User: How can a small protein grip a site that mixes greasy and aromatic side chains with an exposed strand edge and scattered charges? The target is a nuclear transport factor 2 family protein from Rhodococcus corynebacterioides, and the binder has 69 residues.

Target sequence: MVPDRHGCGGGHRAAIETWMAEAVSGSPFTYTAEFTGATATDTGVEVRQHLEGDFPGGVVDLHYRFRMDGALIGRVVIEP

Starting binder: SKALKELEEAMKRKAKEIFKRYSSENLAEVANQLTPFILIFRAFGVFKIEFEYDPETDELSLEYEFPNN

Predicted complex (target, then binder):
């Protein structure tokens, strides 16, 4: 009912809903992602990417902070 | 909201598949596979997401955070 009043516009919501209906495969957006680096940390790796595309904002640099549990991924935090 | 909750559940199922398919030697590819998730959450105003996998229960949890002030 109460939709996210600060949420995405109508076009982005429709693309997200279509993506959900199609088994959460691929992406509701078209974008490029450029690997810009990786840094080893005490417990894992931080990967960085630069993105440009039709998502809200159009451009973002993202940090993916992985914590490893042996060979398995135990946790990942994703933020700009 | 109910729509965001349904999205969370679908994402958790897919993220668990990704976590279990890849290893430390494939982290750039894992980042590529998870990118749609952060982009989608940002469309709802979220700035940060976190996935955590518990191998004992075979459960993946998802947390997300709106900007602080």
């Amino acid at each position: 009912m109460v939709p996210d009043r600060h949420g995405c516009g109508g076009g982005h919501r429709a693309a997200i809903e279509t993506w959900m209906a199609e088994a959460v495969s691929g992406s509701p957006f078209t974008y490029t992602a450029e690997f810009t680096g990786a840094t080893a940390t005490d417990t894992g790796v931080e990967v960085r990417q630069h993105l440009e595309g039709d998502f809200p904002g159009g451009v973002v640099d993202l940090h993916y902070r992985f914590r490893m549990d042996g060979a398995l991924i135990g946790r990942v935090v994703i933020e700009p | 909201s109910k729509a965001l909750k349904e999205l969370e559940e679908a994402m958790k199922r897919k993220a668990k598949e990704i976590f279990k398919r890849y290893s430390s030697e494939n982290l750039a590819e894992v980042a590529n596979q998870l990118t749609p998730f952060i982009l989608i959450f940002r469309a709802f105003g979220v700035f940060k997401i976190e996935f955590e996998y518990d191998p004992e229960t075979d459960e993946l949890s998802l947390e997300y955070e709106f900007p602080n002030n």

Model: It must cover nonpolar surface while giving buried polar groups partners. This binder offers two helices and a strand that pairs with the target's edge. All structures and outcomes here are computed predictions, not measurements. Each mutant alters the current lead, initially the starting binder, and its changes are dropped unless it takes over.

User: Binder Glu6, in the first helix, grazes target Met20, and loop residue Ser23 grazes target Ala71. Does the E6L, S23L mutant hold on more tightly?

Model: Seemingly not; its predicted grip stays similar. Leu6 meets target Ile16 and Met20, while Leu23 remains peripheral, so these fringe positions may matter little.

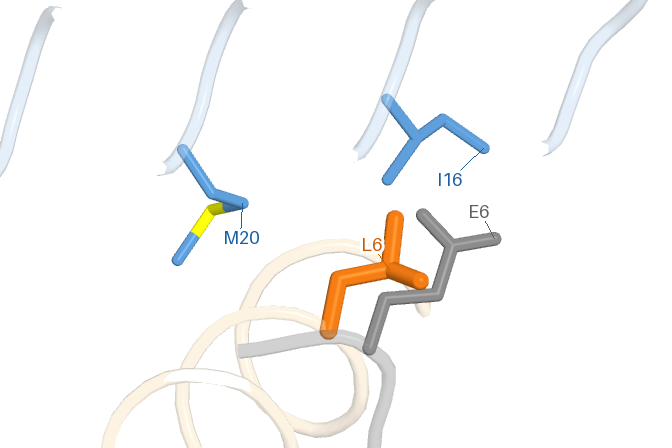
E6L beside target Ile16 and Met20, with the old side chain gray, the new one orange and target residues blue. Here and below, any dashes link polar atoms that lie close in one sampled model; some don't hold up in repeat predictions, and the text doesn't count them.

User: In the second helix, Leu39 nestles among target Phe29, Tyr31, Leu51 and Phe55. On the strand, Glu50 and Glu52 form salt bridges with target Arg75 and Arg67, respectively. Is L39I, E50D, E52K enhancing, neutral or detrimental?

Model: Neutral, by prediction. Ile39 keeps the same neighbors and Asp50 still pairs with Arg75, perhaps enough to tolerate Lys52 near that positive charge.

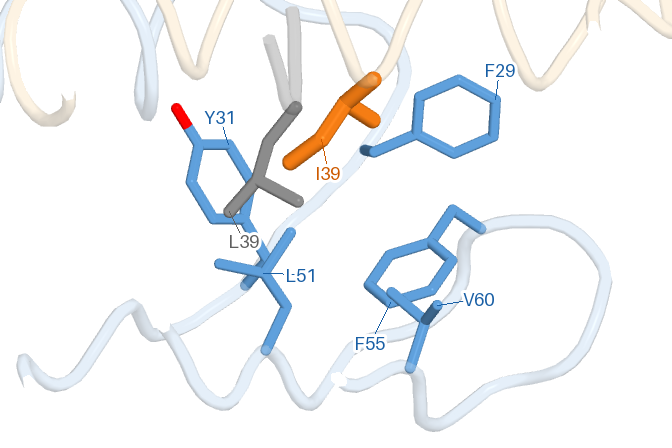
L39I among target Phe29, Tyr31, Leu51 and Phe55.

User: Binder Leu7 touches target Trp19 and Met20, Phe44 skims target Asp4, Arg13 and Ile16, and Phe47 skims the target's tail. True or false: L7T, F44Q, F47L binds less tightly.

Model: False; modelled binding is roughly equal. Thr7 and Gln44 make no lasting contact and Leu47 stays marginal, suggesting the old side chains contribute little.

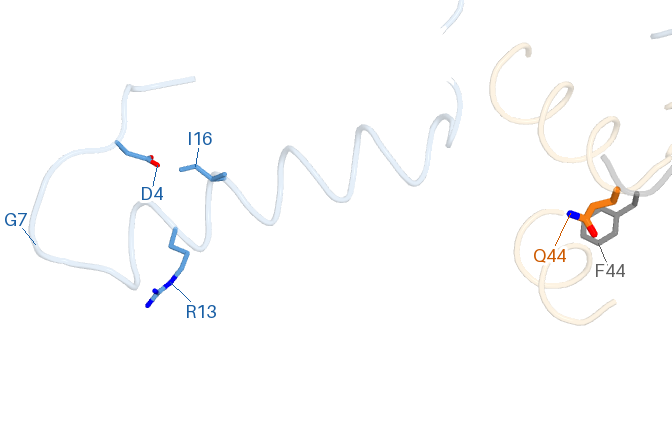
F44Q near target Asp4, Arg13 and Ile16.

User: Binder Ile38 touches target Leu62 and Ile78, Ile49 pairs with and leans on Ile78, and Glu6 grazes target Met20. How does E6F, I38W, I49L alter the interaction?

Model: The predicted interaction is essentially unaltered. Trp38 also reaches target Val60 and Pro80, Leu49 keeps only its backbone bond, and Phe6 stays marginal. Gains and losses may cancel.

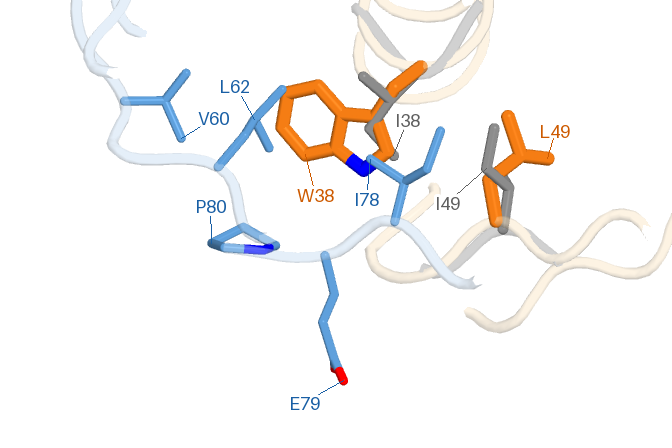
I38W and I49L by target Val60, Leu62, Ile78 and Pro80.

User: Binder Ala43 rests on target Pro56, and Glu6 lies at the edge of target Met20. Does E6I, A43F tighten the hold?

Model: Apparently not; the computed grip is similar. Phe43 adds target His12 and Phe29, and Ile6 settles against Met20. The contacts don't explain why this brings no gain.

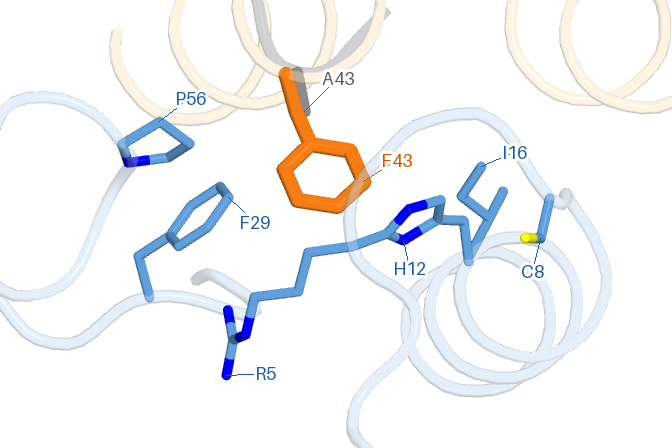
A43F near target His12, Phe29 and Pro56.

User: Binder Leu34 touches target Ile78, and Leu39 fills the target's aromatic pocket. How would you classify L34F, L39R?

Model: Detrimental, in the model. Phe34 adds target Val76. Arg39 finds a salt bridge with target Glu22 but leaves Tyr31, Leu51 and Phe55, and that lost nonpolar packing is a plausible cost.

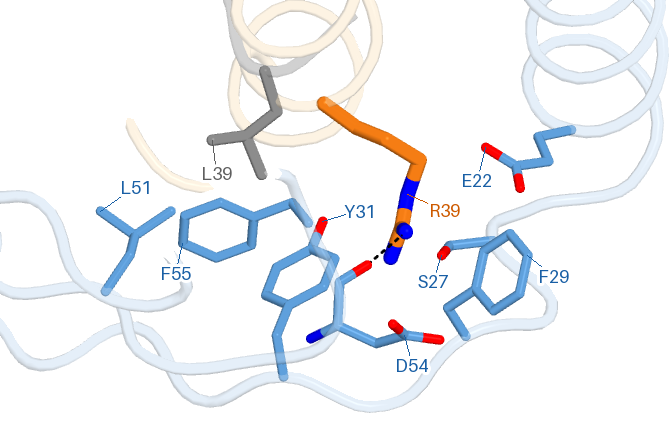
L39R with target Glu22, Phe29, Tyr31, Leu51 and Phe55.

User: Binder Ala10 brushes target Val24, Val30 touches target Phe66 and Ile73, and Glu50 pairs with target Arg75. True or false: A10G, V30D, E50R weakens binding.

Model: False; predicted binding is about equal. Gly10 is marginal, Asp30 keeps its greasy neighbors, and Arg50 lies against target Arg75 and Val77 despite the like charge. That salt bridge appears dispensable.

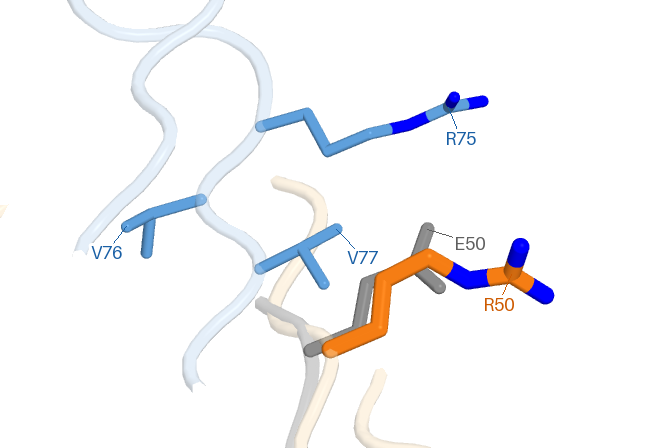
E50R beside target Arg75 and Val77.

User: Binder Ile38 meets target Leu62 and Ile78, Glu50 lies across target Arg75 and Val77, and Glu52 pairs with target Arg67. What does I38V, E50V, E52D do?

Model: The predicted interaction is enhanced, and this mutant becomes the current lead. Val38 touches target Tyr64 and Ile78, Val50 covers Arg75 and Val77, and Asp52 pairs with both arginines. Valine suits strands, and the shorter acid may be better placed, but no change can be credited alone.

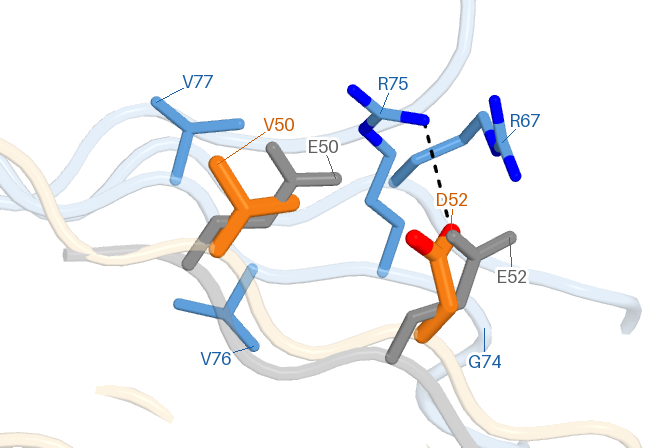
E52D and E50V facing target Arg67, Arg75 and Val77.

User: In the current lead, Phe47 touches target Pro80, and Lys48 lies along target Val77 and Glu79. Does F47Q, K48P hold more tightly?

Model: Seemingly not; its predicted grip loosens. Gln47 retains Pro80, but Pro48 hardly reaches the target. Proline probably fits this strand poorly.

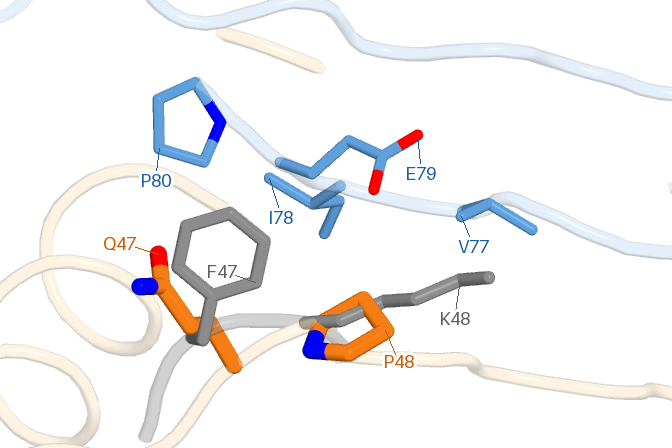
K48P and F47Q along target Val77 to Pro80.

User: Binder Ala43 meets target Pro56, and Tyr53 makes a backbone hydrogen bond with target Gly74. Is A43M, Y53P enhancing, neutral or detrimental?

Model: Detrimental, as computed. Met43 adds target His12, Ile16 and Phe29, but Pro53, lacking an amide hydrogen, loses the backbone bond. Since a bulky residue at 43 is tolerated in another mutant, proline is the likelier cause.

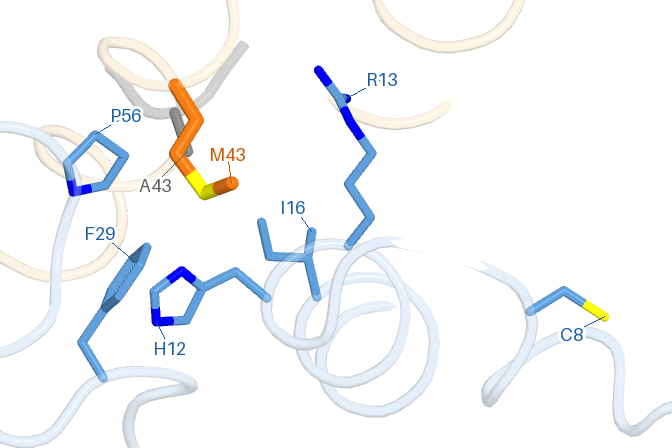
A43M near target His12, Ile16, Phe29 and Pro56.

User: Binder Arg42 touches target Leu62, and Tyr53 pairs with target Gly74. True or false: R42E, Y53Q binds less tightly.

Model: True, according to the prediction. Gln53 keeps the backbone bond, while Glu42 largely withdraws. Arginine's reach or tyrosine's ring may matter, and this mutant cannot separate them.

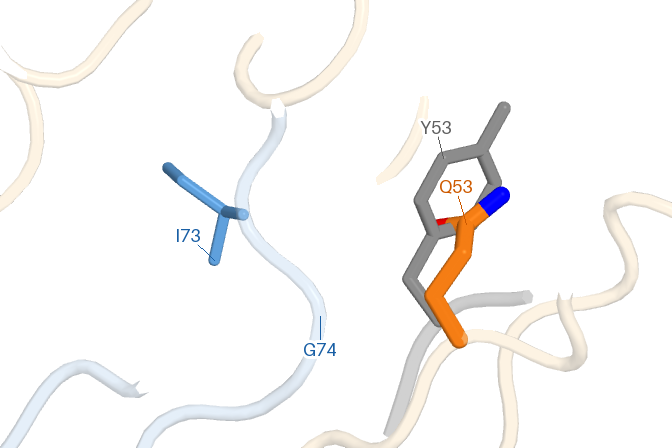
Y53Q beside target Ile73 and Gly74.

User: Binder Ser24 skims target Met68 and Ala71, Phe37 touches target Trp19 and Val24, and Val50 covers target Arg75 and Val77. How does S24D, F37L, V50I affect things?

Model: It leaves the modelled interaction about the same. Asp24 bonds to Ala71 through its backbone, Leu37 keeps only Trp19, and Ile50 mimics valine, so these look like modest trades.

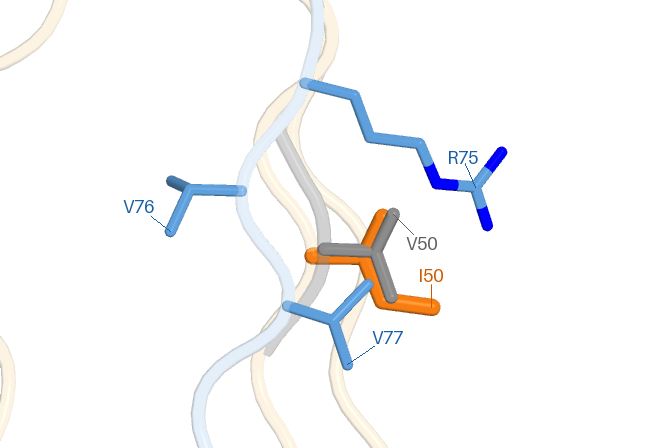
V50I against target Arg75 and Val77.

User: Binder Arg42 leans on target Leu62, and Phe44 now meets target Arg13 and Ile16. Does R42Y, F44Y grip more tightly?

Model: Seemingly not; the computed grip loosens. Tyr42 adds target Pro80 and a hydrogen bond to the Ile78 backbone, while Tyr44 loses Ile16. Both mutants replacing Arg42 decline, hinting that arginine is useful there.

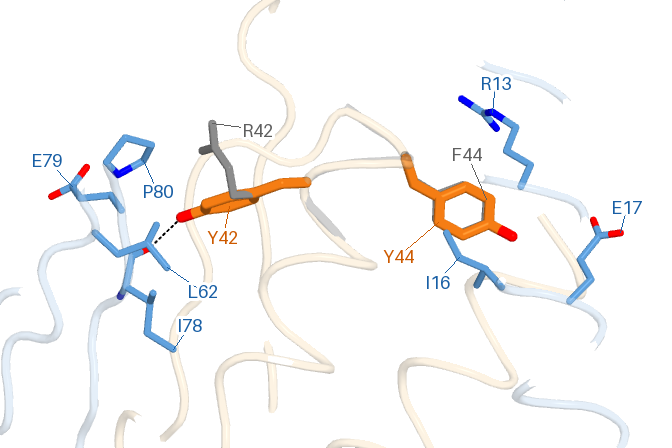
F44Y and R42Y with target Arg13, Ile16, Leu62, Ile78 and Pro80.

User: Binder Lys48 touches target Val77 and Glu79, and Val50 touches target Arg75 and Val77. How would you classify K48F, V50D?

Model: Predicted to be detrimental. Phe48 makes only glancing contact, and Asp50 pairs with Arg75 while binder Asp52 loses that bridge. Asp50 is tolerated alongside Lys52, so competition between the acids, or losing Lys48, may be responsible.

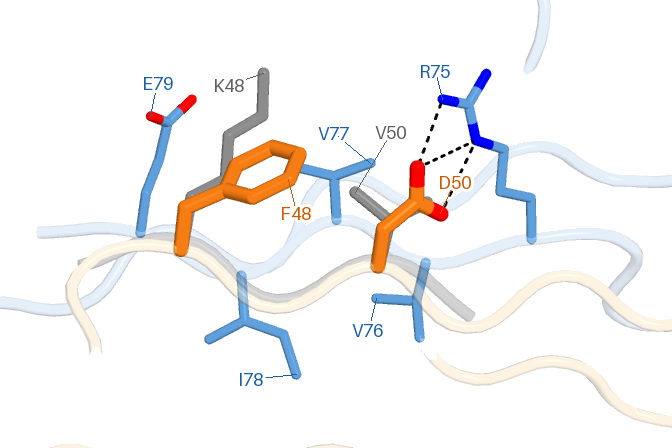
V50D and K48F along target Arg75 to Glu79.

User: Binder Ile40 touches target Ile16, Trp19 and Pro28. Phe51 pairs with target Val76 and contacts both it and Ile78. True or false: I40Q, F51L binds less tightly.

Model: False; it is predicted to bind more tightly and becomes the current lead. Gln40 keeps Pro28 and hydrogen-bonds to the backbone of target Ala23 and Gly26, while binder Leu51 retains Val76. Satisfying those backbone groups plausibly helps, though the leucine may contribute too.

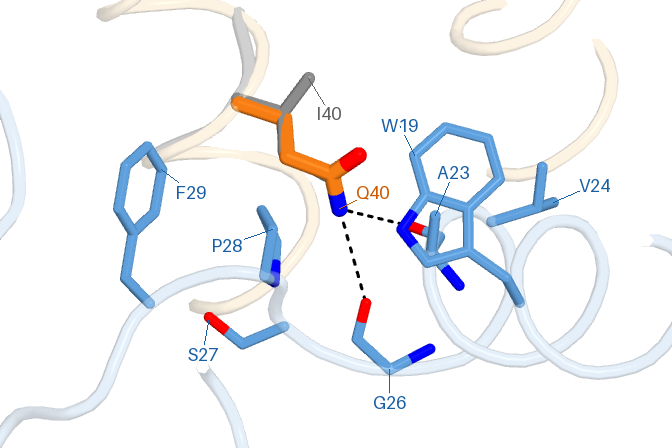
I40Q near target Trp19, Ala23, Gly26 and Pro28.

User: Binder Val30 touches target Phe66 and Ile73, and binder Leu51 sits on target Val76. How does V30I, L51K alter the interaction?

Model: The predicted interaction is greatly diminished. Ile30 loses Ile73. Lys51 keeps its backbone bond and Val76 contact, but probably pays heavily for placing a charge in nonpolar surroundings.

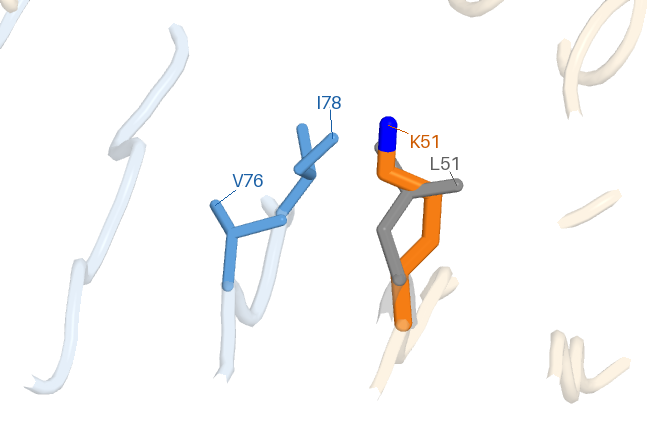
L51K beside target Val76 and Ile78.

User: Binder Ser23 skims target Met68 and Ala71, Leu39 occupies the aromatic pocket, and the binder's Leu51 meets target Val76. Does S23E, L39F, L51R hold more tightly?

Model: Seemingly not; the predicted grip is far looser. The modelled pose is too uncertain to read contacts from. A charge at 51 is again suspect, though Phe39 might also crowd its pocket.

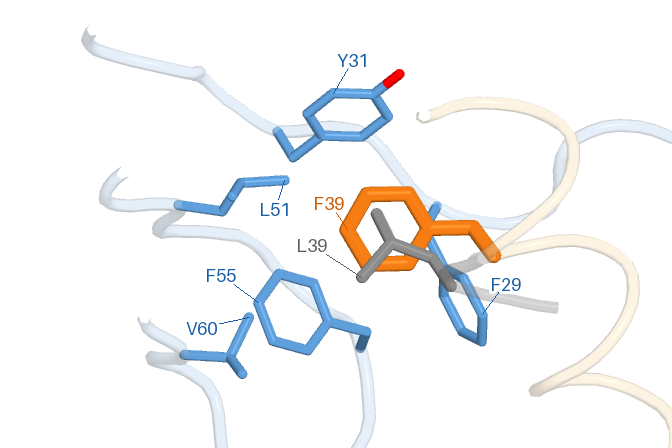
L39F with target Phe29, Tyr31, Leu51 and Phe55.

User: Binder Ala10 touches target Val24, Phe19 touches target Ile73 and Val76, and Ala31 sits against target Tyr64. Is A10K, F19Y, A31E enhancing, neutral or detrimental?

Model: Detrimental, by prediction. Lys10 has no lasting contact, Tyr19 loses Val76, and Glu31 extends to target Val47 and Gln49 without a salt bridge. Burying that acid may be costly, as may the lost packing.

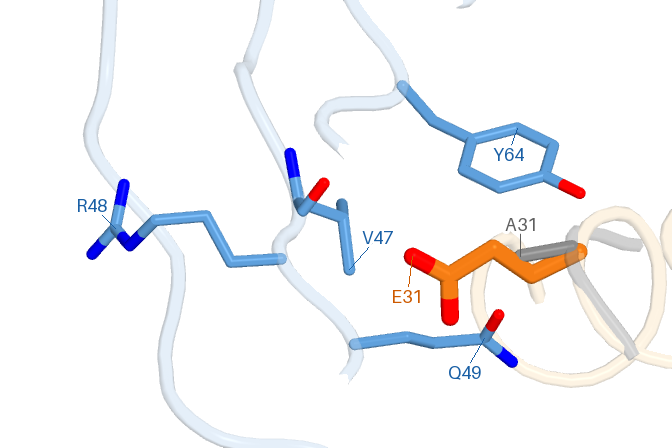
A31E near target Val47, Gln49 and Tyr64, with the old binder laid onto the new pose.

User: Which design comes out best, and what does this target want?

Model: The best carries I38V, I40Q, E50V, F51L and E52D. Its modelled interface is confident, and it is predicted to bind far better than the start.

Final binder: SKALKELEEAMKRKAKEIFKRYSSENLAEVANQLTPFVLQFRAFGVFKIVLDYDPETDELSLEYEFPNN

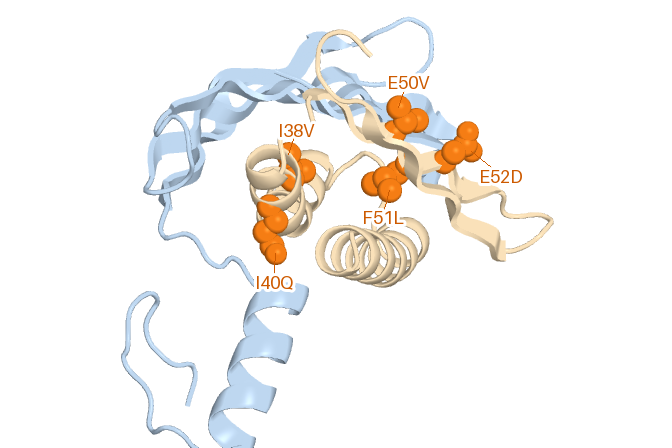
The final complex, with the target pale blue, the binder pale orange and changed side chains as orange spheres.

The predictions favor a helix and a strand working together. On the helix, binder Leu27, Val30, Ala31, Leu34 and Val38 cover the target's sheet around Tyr64 and Phe66, and an aliphatic residue at 39 fills the aromatic pocket. Polar groups suit places with partners: binder Asn32 and Thr35 at target Gln49, and Gln40 at the backbone of target Ala23 and Gly26.

On the strand, binder positions 49, 51 and 53 pair with target Ile78, Val76 and Gly74. The predictions favor nonpolar side chains at 49 and 51, valine or isoleucine at 50, and keeping Arg42, Lys48, Asp52 and Tyr53. They disfavor strand prolines, charge at 31 or 39, and especially positive charge at 51, although each of these appears only alongside other changes.